Sequence variants of a minibinder against a bacterial putative pre-16S rRNA nuclease

The target is a putative pre-16S rRNA nuclease from bacteria.

Target sequence: MKLLGIDYGSKRVGIAFSDENGEFAIPKTVLNFSKNLLKEVIDLAKEKDIKEIVMGESKNYNGEANTILKESLKFKTELEKEGYIVHLEPEFMTSANAERFQGKNDMIDASAAALILQSFLDKRNVKR

Starting binder sequence: MSDEEFARFLAELFRNAMRVAEEERDDFRENPQLGRTFMENFLQLLARIIRRELEARRRRARQ

Computed backbone of the complex, before any changes:
């Protein structure tokens, strides 16, 4: 079953999908924040018949980071209201780590989403 | 894991990653950064798997 990975960032939202077997995270695209963000994510999930979503859990304790955390949790709740199973994955690998490894690029948020999703898949697959 | 079992596991993992890369060929061609990210993430996954197996072997060797 395919999964959707989300990096809910301060500027943009990164998107990744898993392969059909849930082994590899595949970076896909970056979305801008807009009033249609929820619909855009749901449309992507429906297109790929996705039921499970993995979101990064920000553990930033600065005041501005607290706002982003609150917004991401509201987004998680909205996805759950639409019938999706939403997992939170701790972000030990930040966008800065993705940038360090891959350099700066327009798709860095999609790379971060793939790292988040892959971390979740690794944990799930080890237990099996 | 025995050496043979681990080698088979890695071979299957690599084969599956190559299958995914082939399926994503058009998207990776249109946006090469996505392909680079996929390959780098796969290499990091391999490194973690190898490190985990080496640690397990060291623990068994000390018992």
């Amino acid at each position: 079953m395919k999964l959707l990975g989300i990096d809910y960032g301060s500027k943009r939202v990164g998107i990744a999908f898993s392969d059909e077997n849930g082994e590899f995270a595949i970076p896909k695209t970056v979305l801008n924040f807009s009033k249609n963000l929820l619909k855009e994510v749901i449309d992507l999930a429906k297109e790929k018949d996705i039921k499970e979503i993995v979101m990064g859990e920000s553990k930033n304790y600065n005041g501005e980071a607290n706002t982003i955390l609150k917004e991401s949790l509201k987004f998680k709740t909205e996805l759950e209201k639409e019938g999706y199973i939403v997992h939170l994955e701790p972000e030990f690998m930040t966008s800065a780590n993705a940038e360090r490894f891959q350099g700066k690029n327009d798709m860095i948020d999609a790379s971060a989403a793939a790292l988040i999703l892959q971390s979740f898949l690794d944990k799930r697959n080890v237990k099996r | 894991m025995s050496d043979e079992e681990f080698a088979r596991f890695l071979a299957e993992l690599f084969r599956n990653a190559m299958r995914v890369a082939e399926e994503e060929r058009d998207d990776f061609r249109e946006n090469p950064q996505l392909g680079r990210t996929f390959m780098e993430n796969f290499l990091q996954l391999l490194a973690r798997i190898i490190r985990r197996e080496l640690e397990a072997r060291r623990r068994r060797a000390r018992q």

All structures and binding effects described here come from computation, not measurement.

Round 1 introduces p.Thr37Gly in binder helix 2, and given this mutation, binding is expected to improve greatly. Thr37 rests against target Pro27 and Ser111 and hydrogen-bonds to Gln102 and Ser111, whereas glycine only grazes them. Binder Asn41 gains hydrogen bonds to target Gln118 and the Ala25 backbone, suggesting that removing the side chain lets the helix seat better. This variant becomes the parent sequence.

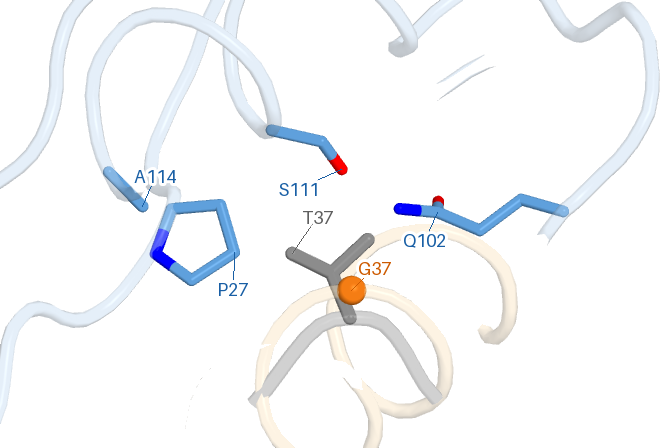
The p.Thr37Gly site, with the old side chain in gray, the new residue in orange and target Pro27, Gln102, Ser111 and Ala114 in blue. In every panel, a dashed line is a polar contact in that particular model; the text goes by what most predictions agree on, which may be fewer bonds.

In round 2, the helix 2 variant p.Arg52Glu is predicted to perform worse against the target than the parent sequence. Arg52 lies against target Val126, while glutamate finds no stable partner, and binder Asn41 trades its hydrogen bonds for one to the target Ser111 backbone. Either change could contribute, and the mutation is dropped.

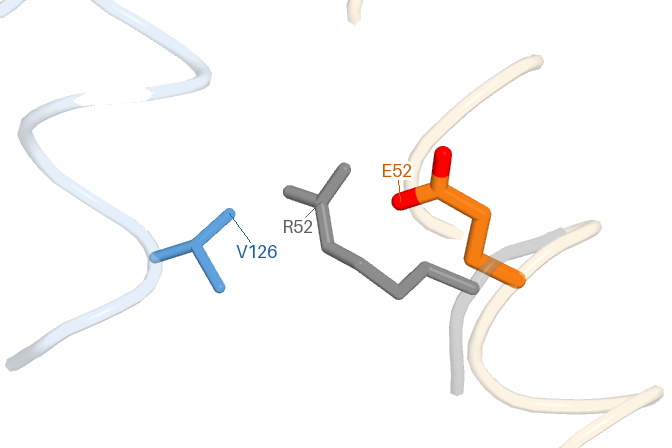
Binder p.Arg52Glu with target Val126.

Round 3 evaluates p.Phe38Ile in helix 2, which severely hurts predicted binding. Phe38 contacts target Phe24 and Ile26, and the variant cannot be placed reliably on the target. A shorter, branched side chain may fail to cover this hydrophobic patch.

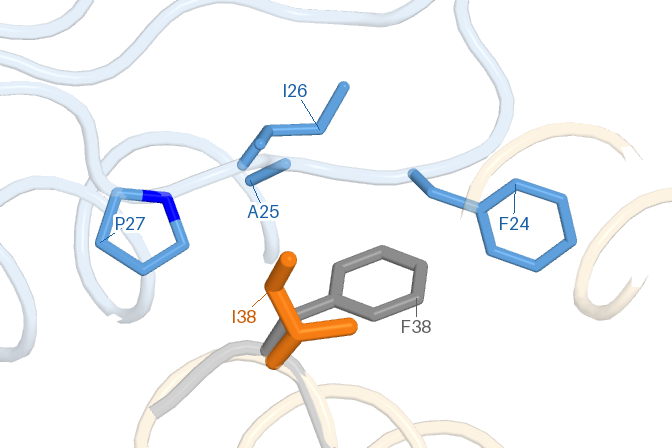
Binder p.Phe38Ile, overlaid on the parent pose, with target Phe24, Ala25, Ile26 and Pro27.

Round 4 pairs p.Leu34Trp with p.Arg52Ile in helix 2, and computed affinity stands far below that of the parent sequence. Leu34 ordinarily meets target Pro27, Lys28 and Met107, and Arg52 meets Val126. No dependable complex emerges. Tryptophan may be too bulky, but the two effects cannot be separated.

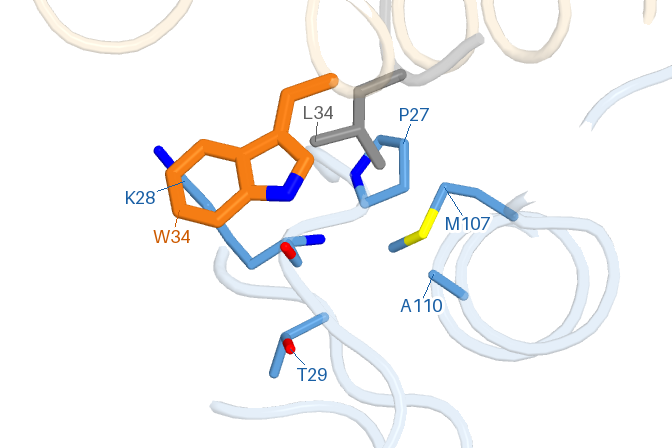
Binder p.Leu34Trp with target Pro27, Lys28, Met107 and Ala110.

Round 5 modifies the binder through p.Leu13Gln in helix 1 and p.Asn41Tyr in helix 2, and its predicted affinity falls sharply. Gln13 keeps little of leucine's contact with target Phe24. Tyr41 retains asparagine's hydrogen-bond partners and spreads across target Phe24, Ala25, Pro27, Ala114 and Leu115, but binder Asn16, Ala17 and Val20 lose contacts. Either mutation might loosen helix 1.

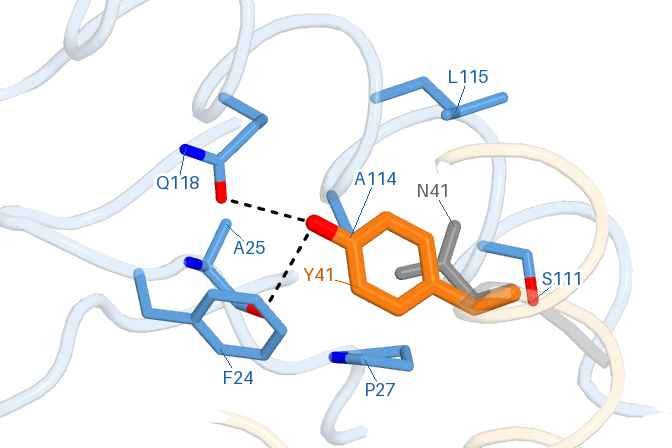
Binder p.Asn41Tyr, with the parent overlaid on the new pose, near target Phe24, Ala25, Leu115 and Gln118.

Given p.Gln44Tyr in helix 2, round 6 is expected to leave binding about the same. The ring lies against target Phe101 and Leu115, which glutamine only brushes. Losses elsewhere, including the contact of binder Glu40 with target Phe101, may offset this gain. The parent sequence still carries only p.Thr37Gly.

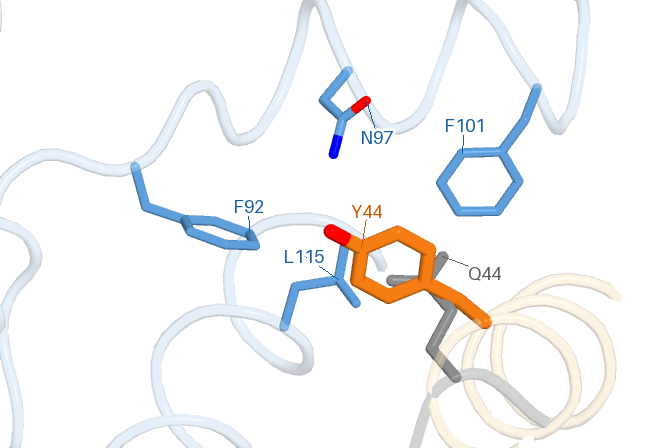
Binder p.Gln44Tyr with target Phe92, Asn97, Phe101 and Leu115.

In round 7, the helix 2 variant carrying p.Gln33Trp and p.Gly37Glu is predicted to perform far worse than the parent sequence. The binder adopts a different pose, with Trp33 against target Phe101, Lys104 and Met107, whereas Gln33 meets Asn105 and Met107. Glu37 lies near target Asp109, so repulsion and added bulk are plausible causes, although neither mutation is isolated.

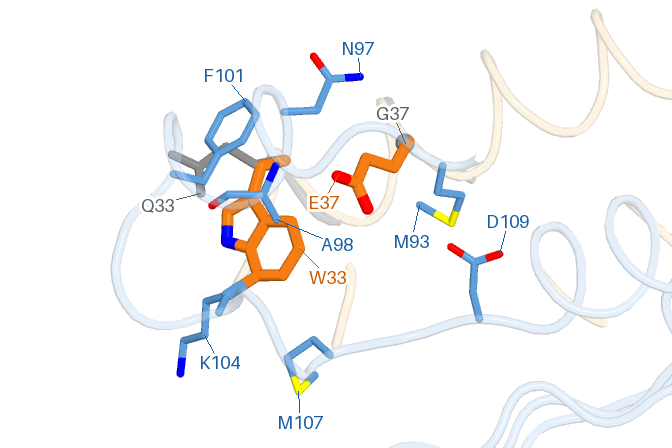
Binder p.Gln33Trp and p.Gly37Glu, with the parent overlaid on the new pose, near target Phe101, Lys104, Met107 and Asp109.

Round 8 evaluates p.Gly37Tyr alone, which greatly hurts modelled binding. Where glycine makes scant contact, tyrosine reaches target Pro27, Gln102, Met107, Ile108 and Ser111 and hydrogen-bonds to Asn105. However, binder Gln33, Glu40 and Asn41 lose interactions, suggesting that the ring is accommodated at its neighbors' expense.

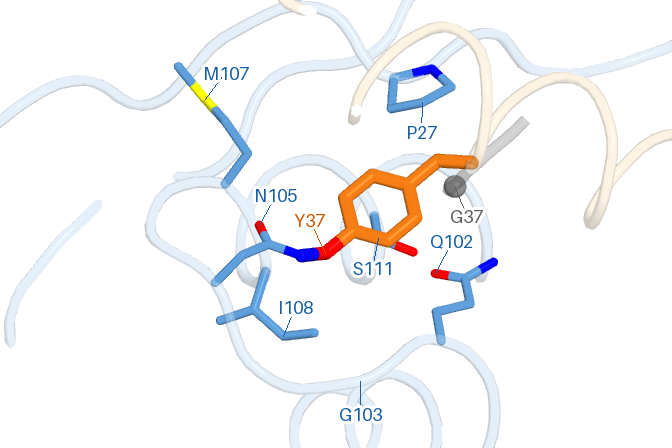
Binder p.Gly37Tyr with target Pro27, Gln102, Asn105, Met107, Ile108 and Ser111.

With p.Phe38Met in round 9, predicted affinity is greatly diminished relative to the parent sequence. Methionine keeps the contact with target Ile26 but loses Phe24. Together with the isoleucine result, this suggests that hydrophobicity alone is insufficient and that the size or flat shape of the ring matters.

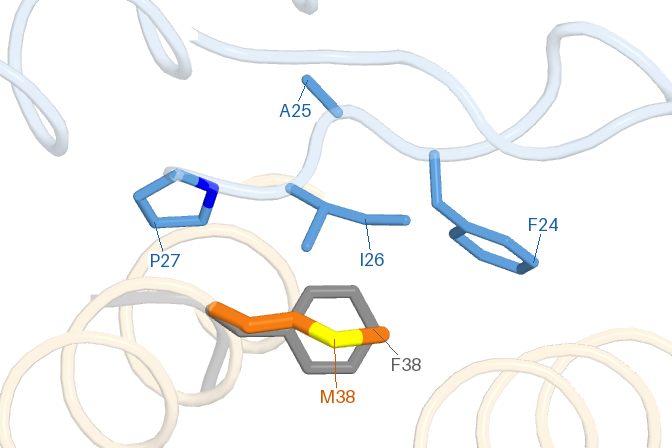
Binder p.Phe38Met with target Phe24, Ala25, Ile26 and Pro27.

Round 10 modifies the binder through p.Asn16Arg in helix 1 and p.Asn41Ala in helix 2, and its predicted affinity rises. Arg16 replaces a hydrogen bond to target Glu23 with a salt bridge and stays against Phe24. Ala41 gives up asparagine's hydrogen bonds and sits against target Ala114 and Gln118. Charge pairing and a small, helix-favoring residue could each help, and both mutations enter the new parent sequence.

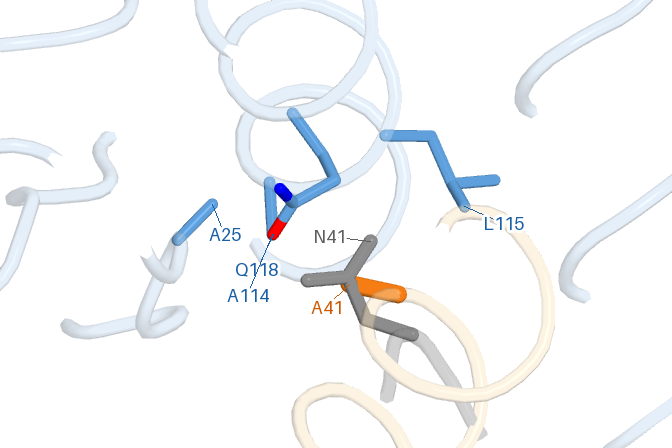
Binder p.Asn41Ala with target Ala25, Ala114, Leu115 and Gln118.

Given p.Ala17Gln in helix 1, binding in round 11 is expected to be essentially unaltered. Both residues touch target Phe24, so there appears to be room for a longer side chain. Binder Phe38 adds contacts with target Ala25 and Pro27 without evident benefit, and Ala17 is retained.

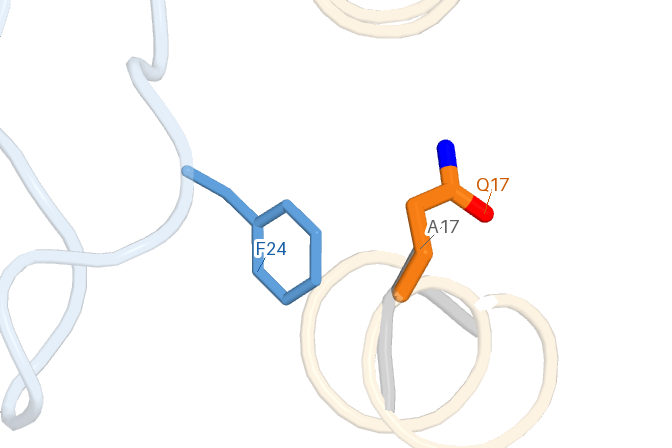
Binder p.Ala17Gln with target Phe24.

In round 12, the p.Arg16His variant is computed to perform far worse than the parent sequence. Histidine still touches target Phe24 but offers Glu23 a hydrogen bond in place of the salt bridge. Being shorter and mostly uncharged, it is probably a poorer partner for this acidic residue.

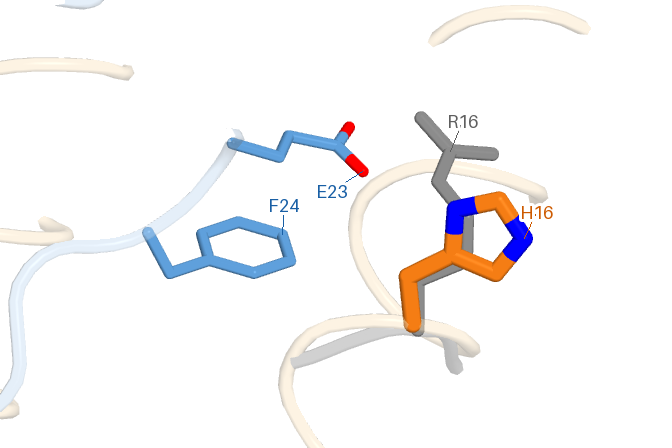
Binder p.Arg16His with target Glu23 and Phe24.

Round 13 evaluates p.Glu24Tyr in helix 1 with p.Ala41Glu in helix 2, a pair that badly hurts predicted binding. In the parent sequence, Glu24 touches target Ile26 and forms a salt bridge with Lys28, while Ala41 adjoins target Ala114 and Gln118. The variant's placement is uncertain, so lost charge pairing and a crowded carboxylate both remain possible causes.

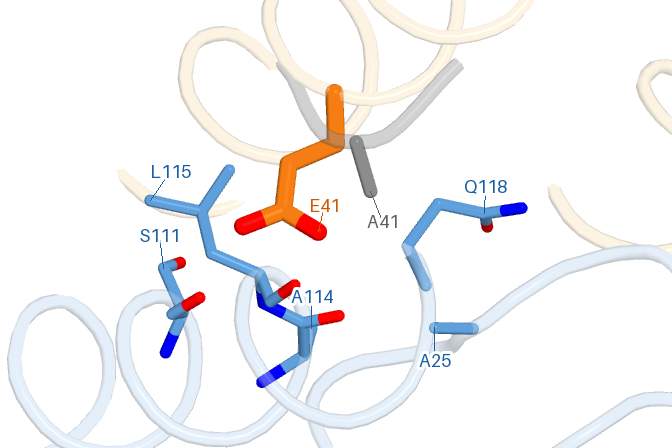
Binder p.Ala41Glu with target Ala25, Ser111, Ala114, Leu115 and Gln118.

With p.Arg16Tyr in round 14, modelled affinity stands far below that of the parent sequence. No reliable binding geometry is obtained, but tyrosine cannot reproduce arginine's salt bridge to target Glu23. As with histidine, a ring seems a poor substitute for a flexible, positive side chain.

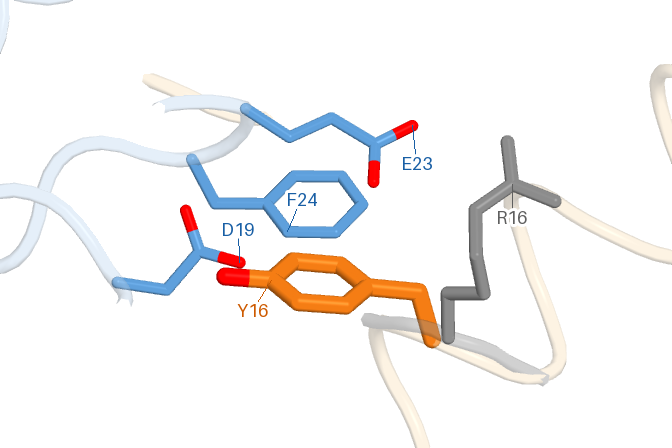
Binder p.Arg16Tyr, overlaid on the parent pose, with target Asp19, Glu23 and Phe24.

Round 15 alters the binder through p.Leu13Trp in helix 1 and p.Leu34Thr in helix 2, and its predicted affinity falls steeply. Leu13 normally meets target Phe24, and Leu34 meets Pro27, Lys28 and Met107. Without a trustworthy complex, excess bulk at the first site cannot be distinguished from lost hydrophobic contact at the second.

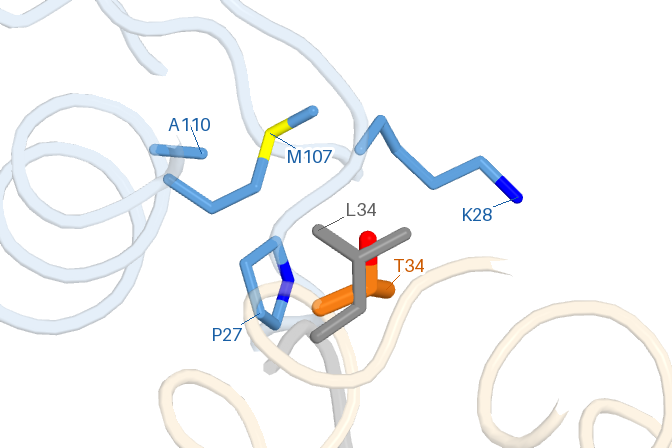
Binder p.Leu34Thr, overlaid on the parent pose, with target Pro27, Lys28, Met107 and Ala110.

Given p.Ala17Ile and p.Glu24Tyr in helix 1, binding in round 16 is expected to be about unchanged. Ile17 keeps the contact with target Phe24, and Tyr24 stays against Ile26 while giving up the salt bridge to Lys28. This tolerance points toward p.Ala41Glu as the main liability in round 13, although Ile17 could be compensating here. Neither mutation is carried forward.

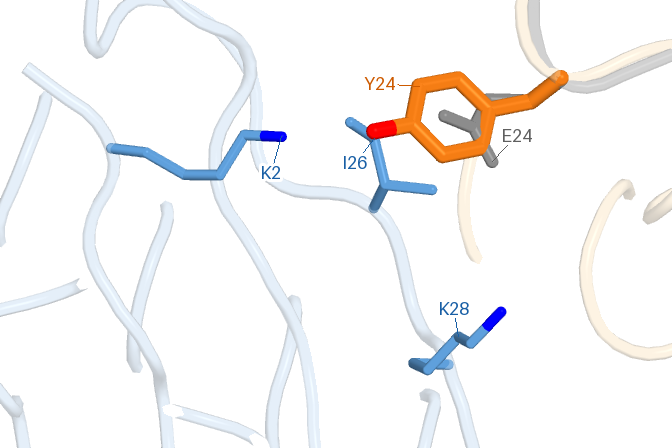
Binder p.Glu24Tyr with target Lys2, Ile26 and Lys28.

In round 17, the variant with p.Asp27Glu in helix 1 and p.Arg36Glu in helix 2 is predicted to perform far worse than the parent sequence. Asp27 ordinarily forms a salt bridge with target Lys28, and Arg36 leans on target Gln102. The variant has no well-defined placement, so its contacts cannot explain the loss.

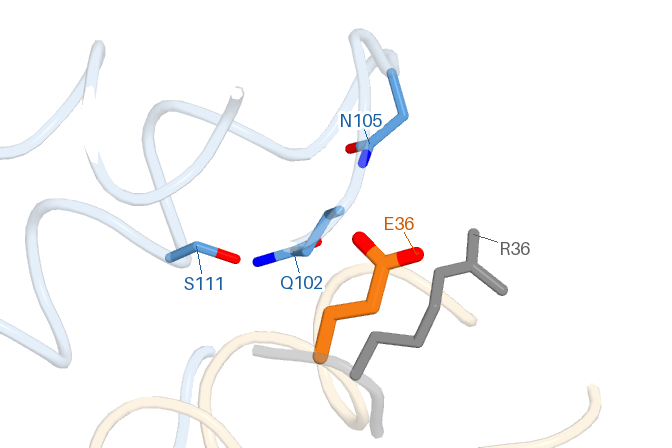
Binder p.Arg36Glu, overlaid on the parent pose, with target Gln102, Asn105 and Ser111.

Round 18 evaluates p.Ala41Tyr, which severely hurts computed binding. Alanine fits against target Ala114 and Gln118, whereas the tyrosine variant cannot be positioned with confidence. Limited space would explain this and agrees with the poor results for the pairs containing Tyr41 or Glu41.

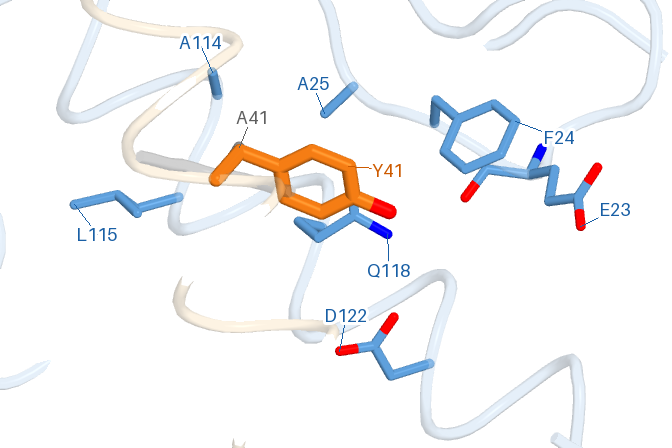
Binder p.Ala41Tyr, overlaid on the parent pose, with target Phe24, Ala25, Ala114, Leu115 and Gln118.

With p.Gly37Ala in round 19, predicted affinity is greatly diminished relative to the parent sequence. The added methyl group contacts target Pro27 and Ser111, but binder Gln33 loses hydrogen bonds to the backbone of target Asp106 and Met107, and binder Phe28 leaves target Ile26. Even this small side chain appears to prevent close seating of helix 2.

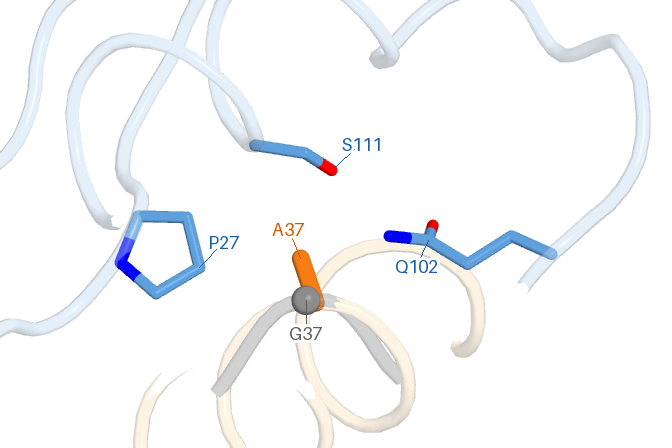
Binder p.Gly37Ala with target Pro27, Gln102 and Ser111.

The best design overall is the round 10 variant, carrying p.Asn16Arg, p.Thr37Gly and p.Asn41Ala. It is predicted to bind far better than the starting design, with a confidently modelled interface.

Final binder sequence: MSDEEFARFLAELFRRAMRVAEEERDDFRENPQLGRGFMEAFLQLLARIIRRELEARRRRARQ

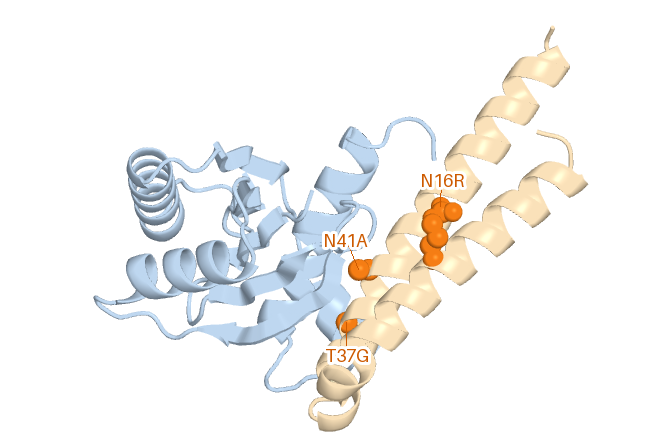
The final complex, with the target in pale blue, the binder in pale orange and the side chains that differ from the start as orange spheres.

The predictions favor a binder that covers target Phe24 and Ile26 with hydrophobic side chains and brings helix 2 close to the surface. Binder Phe38 is preferred over isoleucine or methionine, with Leu13, Val20, Phe42 and Leu45 lining the same patch and Leu34 meeting target Pro27 and Met107. Position 37 favors glycine over every alternative tried, and position 41 appears to need a small residue such as alanine. Position 16 favors arginine opposite target Glu23. Binder Glu24 and Asp27 pair with target Lys28, and binder Arg48 with target Asp122, although none of these three salt bridges is tested alone.

The predictions tolerate the larger residues tried at binder positions 17 and 44 without rewarding them. They disfavor bulk at 37 and 41, rings at 16 and glutamate at 52, even though Arg52 makes no steady contact in the final complex. Replacements of Leu13 and Leu34 also fare poorly, but only paired mutations support that caution. Where helix 2 approaches this target, the predictions favor leaving room over adding side-chain contacts.